# Editing a minibinder against PTS sugar transporter subunit IIA

The target is PTS sugar transporter subunit IIA from Erysipelotrichales.

Target sequence: MESSIDLSKVFVKDAVVLDHEPFLNKDAMFDFMVDRFVQAGIVTDKQQYLDALQYREGLGSTYMGNFIALPHGKCDAVIQPGIGFCRCISPFQYESCGESGEVKYIFMLAIAGTQTGDEYMRVLAALAGLLAHYEFIDLVSKAKSYDEILEIIKEFKK

Starting binder sequence: NDAEAAKRFLKIYRKILKKLTPGFGFTDEGIEEAIAKPLKKFKKYLKRKRKAKKKANGGEDDDD

Every structure and every judgement of binding here comes from prediction, not from measurement.

## 1. R8L

Arg8, on the binder's first helix, only grazes the target's Tyr134. What happens when R8L trades its charge for a hydrophobic side chain?

Predicted affinity hardly moves, and the starting design remains the current lead. Leu8 is just as marginal, so this position probably offers little surface to bury.

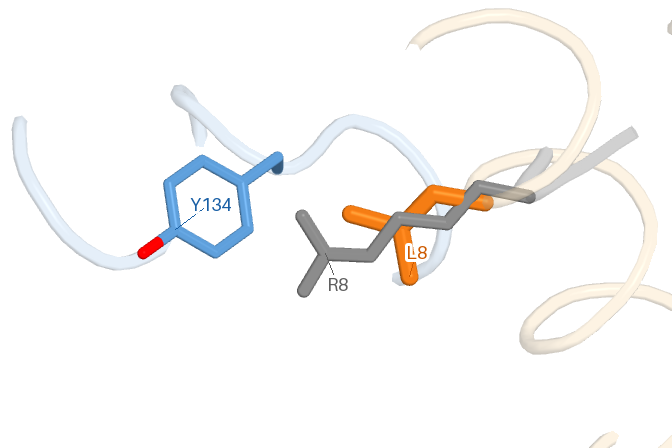
R8L beside target Tyr134, with the old side chain gray, the new one orange and target residues blue. Here and below, any dashes link polar atoms that lie close in one sampled model; a bond that most other predictions lack is treated as absent in the text.

## 2. F9V

The binder's Phe9 lies against Gly129 and Ala132 on a target helix. How does the design respond to F9V?

The modelled interaction gets weaker, and the edit is dropped. The variant cannot be placed reliably, so its contacts are unknown. Plausibly, such small target residues leave room that a ring fills and valine cannot.

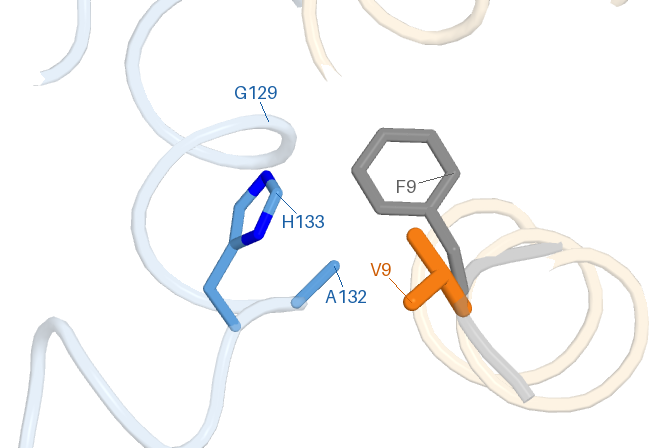
F9V with target Gly129, Ala132 and His133.

## 3. I16L

Ile16, further along the binder's first helix, rests on target Ala128 and Leu131. Does moving its branch point with I16L matter?

The edit is predicted to be tolerated, but is not kept. Leu16 holds both partners and adds target Met64, while the binder's Leu17 loses target Leu124 and Ala128. Gains and losses may cancel.

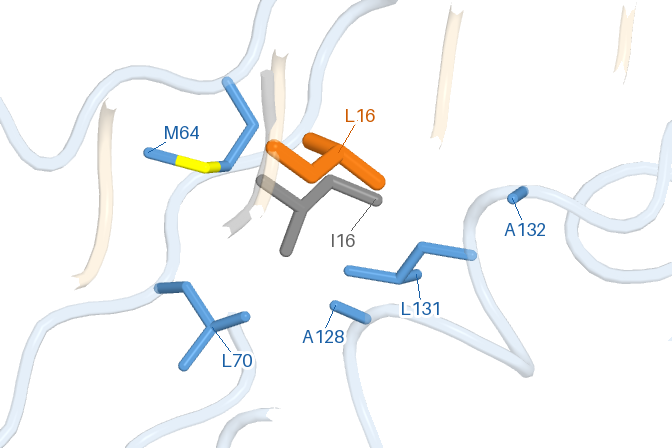
I16L with target Met64, Leu70, Ala128 and Leu131.

## 4. Y13K

The binder's Tyr13 covers target Ala125, Ala128, Gly129 and Ala132, and hydrogen-bonds to the Ala125 backbone. What does Y13K do?

It scores level with the current lead, which stays. Lys13 gives up the hydrogen bond and Ala132 but touches the other three, suggesting that its long aliphatic stem can stand in for the ring.

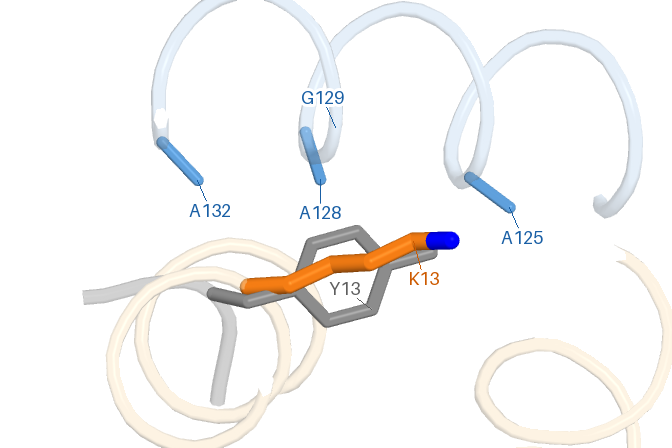
Y13K against target Ala125, Ala128, Gly129 and Ala132.

## 5. I12V

The binder's Ile12 leans on target Ala132. What follows when I12V removes one carbon?

The modelled interaction is essentially unchanged, and the edit is set aside. Val12 still reaches Ala132, so the extra carbon appears dispensable.

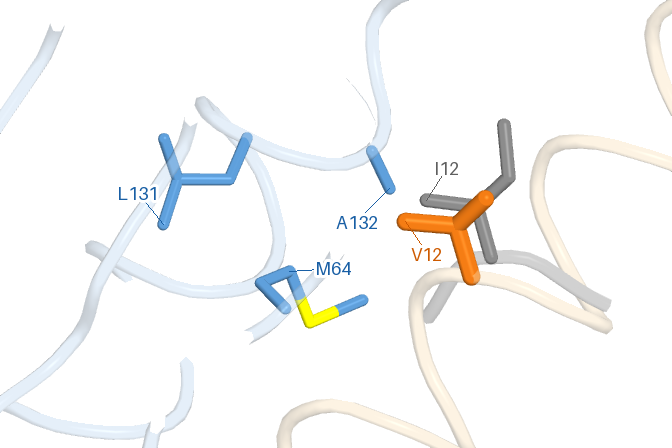
I12V near target Met64, Leu131 and Ala132.

## 6. K19I

Lys19, near the end of the binder's first helix, touches target Met64 and forms a salt bridge with Glu99. It also hydrogen-bonds to the target's Tyr63 backbone and, through its own backbone, to Arg56. How does K19I fare?

Predicted affinity rises sharply, and this variant becomes the current lead. Ile19 gives up Glu99 and Tyr63 but nestles among target Thr62, Met64 and Leu70, and its backbone now bonds to His72 as well as Arg56. Nearby, binder Ile16, Leu20 and Thr21 pick up target Leu70, Leu109 and Leu124, respectively. The likely explanation is that this largely nonpolar patch rewards buried hydrocarbon more than a salt bridge that must compete with water.

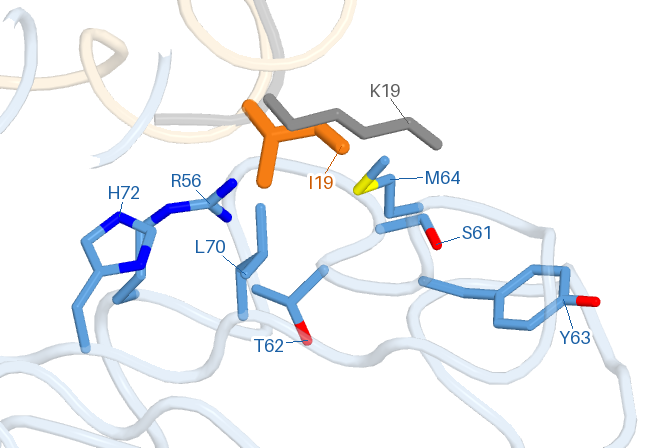
K19I among target Arg56, Thr62, Tyr63, Met64, Leu70 and His72.

## 7. L17F

The binder's Leu17 meets Leu124 and Ala128 on the target helix. What comes of enlarging it with L17F?

Predicted affinity stays about the same, so leucine is retained. Phe17 adds target Met121 and Ala125, but the wider footprint brings no clear advantage, for reasons the contacts do not reveal.

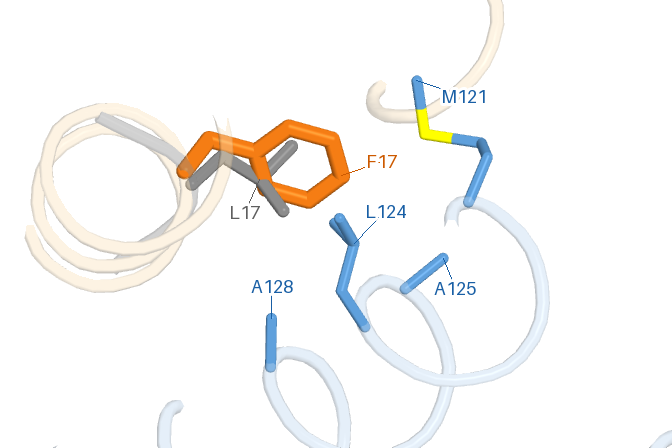
L17F with target Met121, Leu124, Ala125 and Ala128.

## 8. F24D and F26L

In the binder's loop, Phe24 contacts target Lys74, Ile111 and Tyr120, while Phe26 contacts Gly117, Tyr120 and Met121. What is the effect of F24D and F26L together?

The variant is a poorer predicted binder and is discarded. Asp24 finds no lasting partner, not even Lys74, and Leu26 keeps only Met121. Lost aromatic packing around Tyr120 is the likely cost, though this trial cannot divide it between the edits.

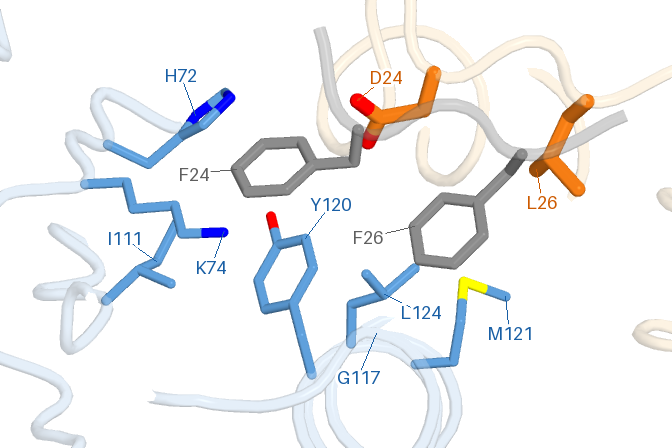
F24D and F26L with target Lys74, Ile111, Gly117, Tyr120 and Met121.

## 9. L20F and K41Y

The binder's Leu20 sits among target Leu70, His72, Leu109 and Leu124, its backbone bonded to Tyr120. Lys41, on the binder's second helix, just brushes target Lys157. Where do L20F and K41Y leave the design?

It scores below the current lead, and neither edit is kept. Phe20 adds packing against target Tyr120 and Leu127, while Tyr41 makes no stable contact. Binder Thr21 loses target Leu124, and binder Arg48 loses its bond to the target's Lys158 backbone. The ring may crowd an already filled pocket, but either edit could be responsible.

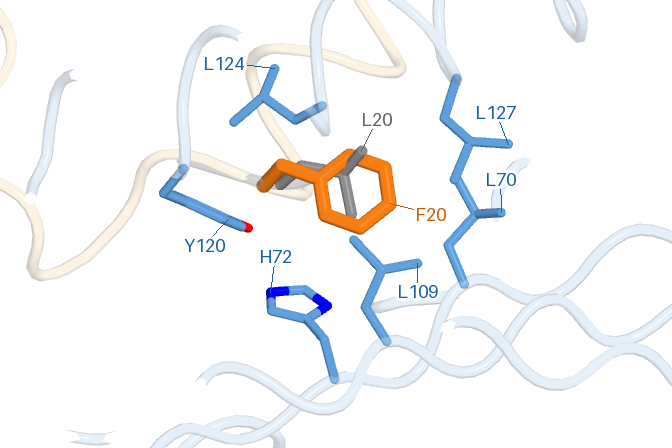
L20F among target Leu70, His72, Leu109, Tyr120, Leu124 and Leu127.

## 10. I16L

With Ile19 in place, the binder's Ile16 touches target Met64, Leu70, Ala128 and Leu131. What does I16L do in this setting?

Predicted affinity falls, so isoleucine stays. Leu16 misses Leu70 while keeping the rest. In trial 3 there was no Leu70 contact to lose, which may be why the same edit was tolerated there.

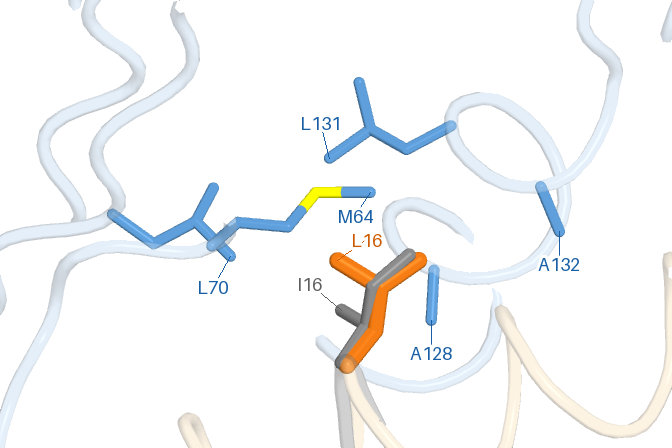
I16L with target Met64, Leu70, Ala128 and Leu131.

## 11. F24K

The binder's Phe24 still lies against target Lys74, Ile111 and Tyr120. What happens with F24K alone?

The edit is predicted to be damaging and is not adopted. Lys24 holds on to nothing consistently. Binder Leu17 and Thr21 also lose target Leu124, and binder Phe26 loses target Gly117. Since aspartate found no partner either, this site seems to want a hydrophobic ring more than a charge of either sign.

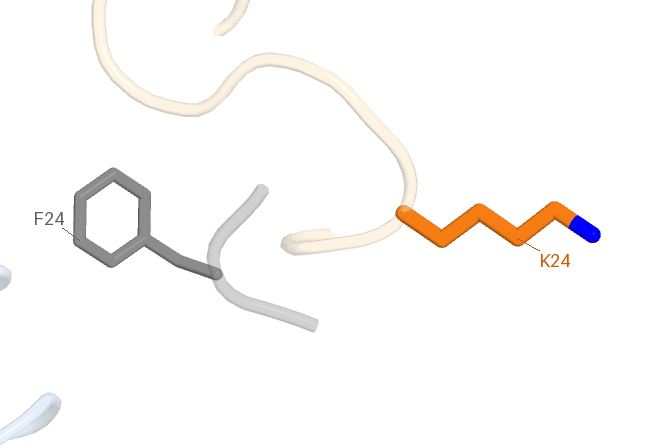
F24K, with the old binder laid onto the new pose and no target residue near enough to draw.

## 12. Y13V and P38T

The binder's Tyr13 bonds to the backbone of target Ala125 and covers Ala128, Gly129 and Ala132. Pro38, in the binder's second helix, scarcely reaches Ala125. How do Y13V and P38T play out together?

The modelled interaction gets stronger, and both edits enter the current lead. Val13 touches only Ala128, Thr38 skims Ala125 and Gly129, and some neighbouring contacts disappear, including that of binder Ile16 with target Leu70. The contacts do not explain the gain. Replacing proline could relieve strain in the helix, but neither edit is tested alone.

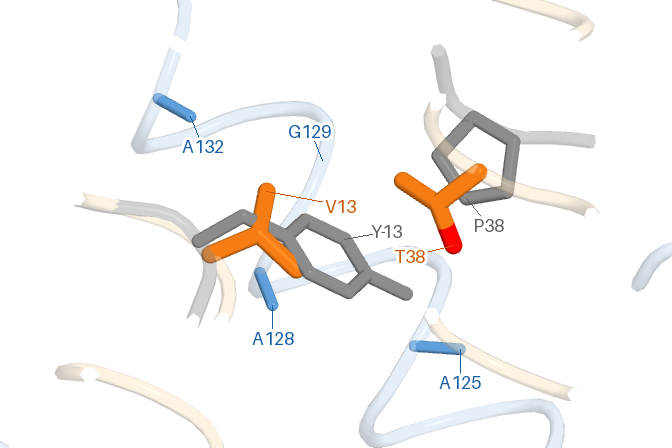
Y13V and P38T with target Ala125, Ala128, Gly129 and Ala132.

## 13. I16A

The binder's Ile16 now touches target Met64, Ala128 and Leu131. What does trimming it with I16A do?

The variant scores about even with the current lead and is not carried forward. Ala16 loses Leu131, while binder Ile19 regains its bond to target His72 and binder Leu20 regains target Leu109. These may compensate, and as in trial 3, position 16 has no contact with target Leu70 at stake.

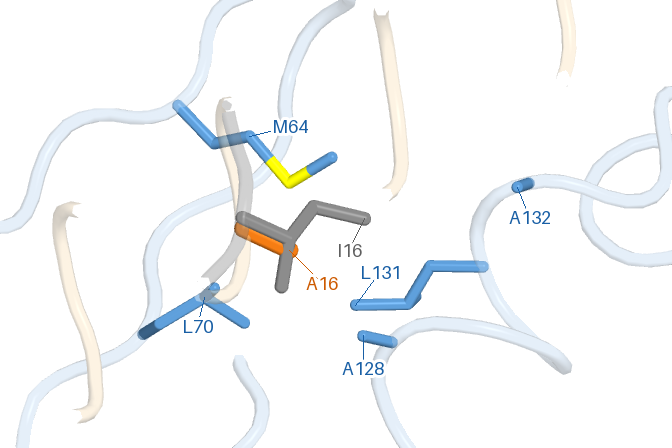
I16A with target Met64, Leu70, Ala128 and Leu131.

## 14. L17F

The binder's Leu17 still rests on target Leu124 and Ala128, now with Val13 one helical turn away. How does L17F fare here?

It gives a better predicted binder, which becomes the current lead. Phe17 spans target Leu124, Ala125 and Ala128, as Val13 lets go of Ala128. Binder Lys15 and Ile16 gain packing with target Met64 and Leu70, respectively, and the backbone of binder Ile19 bonds to target His72. This edit made no difference in trial 7, so the intervening changes at positions 13 and 38 may let the ring settle more comfortably.

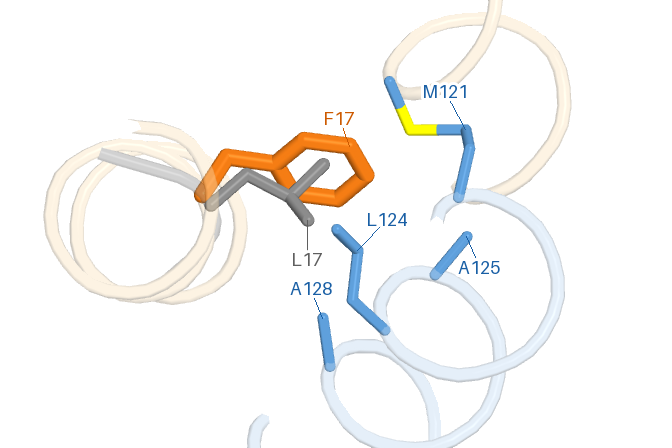
L17F against target Met121, Leu124, Ala125 and Ala128.

## 15. G30E

Gly30, in the binder's second helix, has only a glancing contact with target Met121. Does G30E make a difference?

Predicted affinity holds steady, and glycine stays. Glu30 engages Met121 no more closely, probably because it lies at the rim, where a charge can remain in water.

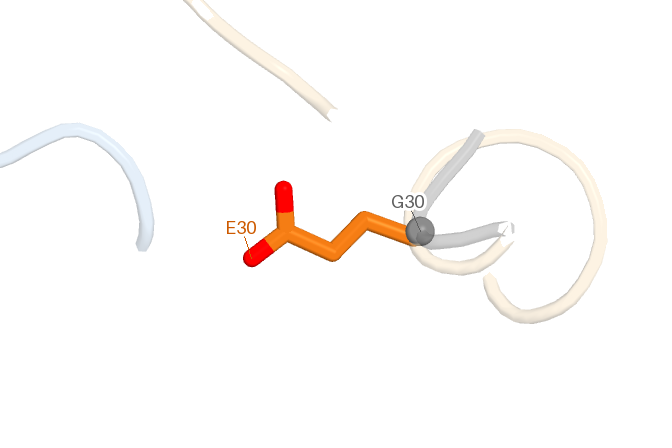
G30E, with no target residue near enough to draw.

## 16. I19N and P22Y

The binder's Ile19 sits against target Thr62, Met64 and Leu70, while its loop residue Pro22 grazes target Leu59. What results from I19N with P22Y?

The modelled interaction gets weaker, and the pair is dropped. Asn19 keeps the backbone bonds to target Arg56 and His72 and adds a bond to the Ser61 backbone, but loses Thr62 and Leu70. Tyr22 merely brushes Arg56 and Leu59. Lost hydrophobic packing at position 19 would agree with trial 6, although P22Y may contribute.

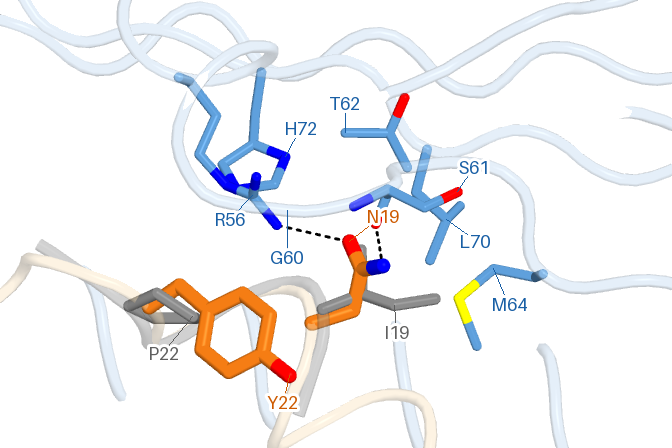
I19N and P22Y with target Arg56, Ser61, Thr62, Met64, Leu70 and His72.

## 17. F9Y

The binder's Phe9 now covers target Gly129, Ala132 and His133. What does adding a hydroxyl with F9Y change?

The edit is predicted to be tolerated, without displacing the current lead. Tyr9 keeps those contacts and hydrogen-bonds to the Gly129 backbone. Set beside F9V, this suggests that the ring is what matters, with the new bond perhaps only repaying the hydroxyl's loss of water.

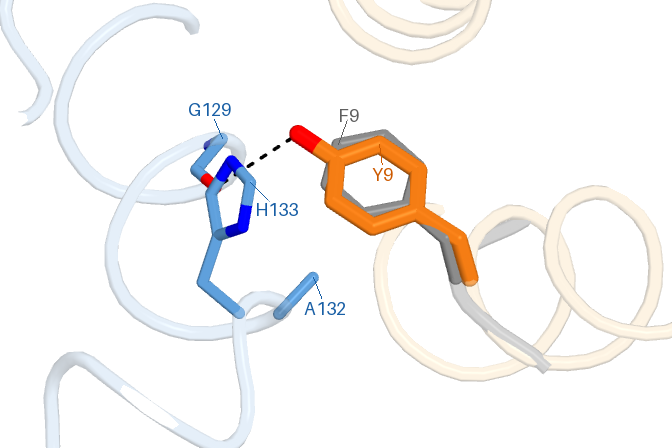
F9Y with target Gly129, Ala132 and His133.

## 18. I12V

The binder's Ile12 continues to touch target Ala132. How does I12V fare in the current lead?

The two designs score alike, and isoleucine is retained. Val12 keeps Ala132, as in trial 5. Binder Tyr45 loses its hydrogen bond to target Glu135, which hints that this bond contributes little.

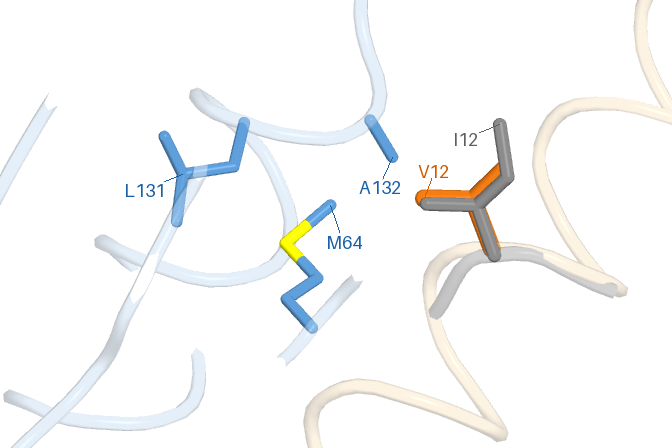
I12V near target Met64, Leu131 and Ala132.

## What this target wants

The best design overall comes from trial 14 and carries Y13V, L17F, K19I and P38T. Its predicted affinity is far above that of the start, and its interface is modelled with confidence.

Final binder sequence: NDAEAAKRFLKIVRKIFKILTPGFGFTDEGIEEAIAKTLKKFKKYLKRKRKAKKKANGGEDDDD

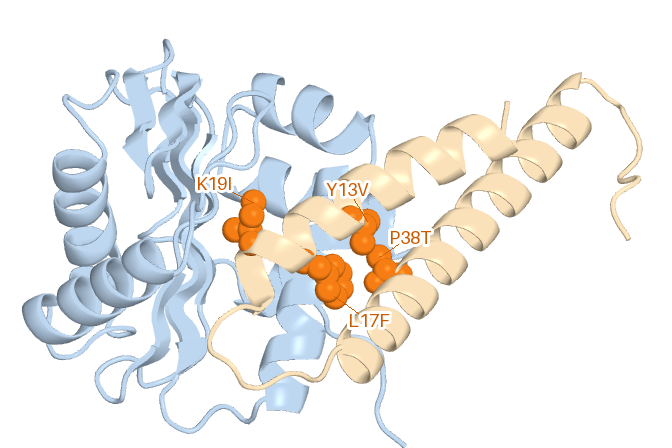
The whole final complex, with the target pale blue, the binder pale orange and side chains that differ from the start as orange spheres.

The predictions favor a hydrophobic face on the binder's first helix. The clearest preference is for isoleucine at position 19, packed against target Thr62, Met64 and Leu70, with its backbone bonded to Arg56 and His72. Binder position 9 suits an aromatic ring over target Gly129 and Ala132. Position 17 favors phenylalanine over target Leu124, Ala125 and Ala128, an advantage seen only with the binder's Val13 and Thr38 present. Isoleucine is the safest choice at binder position 16, especially when it reaches target Leu70, and leucine is the safer one at 20. In the loop, the predictions favor keeping the binder's Phe24 and Phe26 around target Tyr120.

Binder positions 8, 12 and 30 are indifferent to the edits tried. The models argue against charge at 24, a charged or polar side chain at 19, a small one at 9 and, less certainly, extra bulk at 20. An added contact or hydrogen bond does not by itself promise higher predicted affinity, and an edit is worth judging afresh whenever its neighbours change.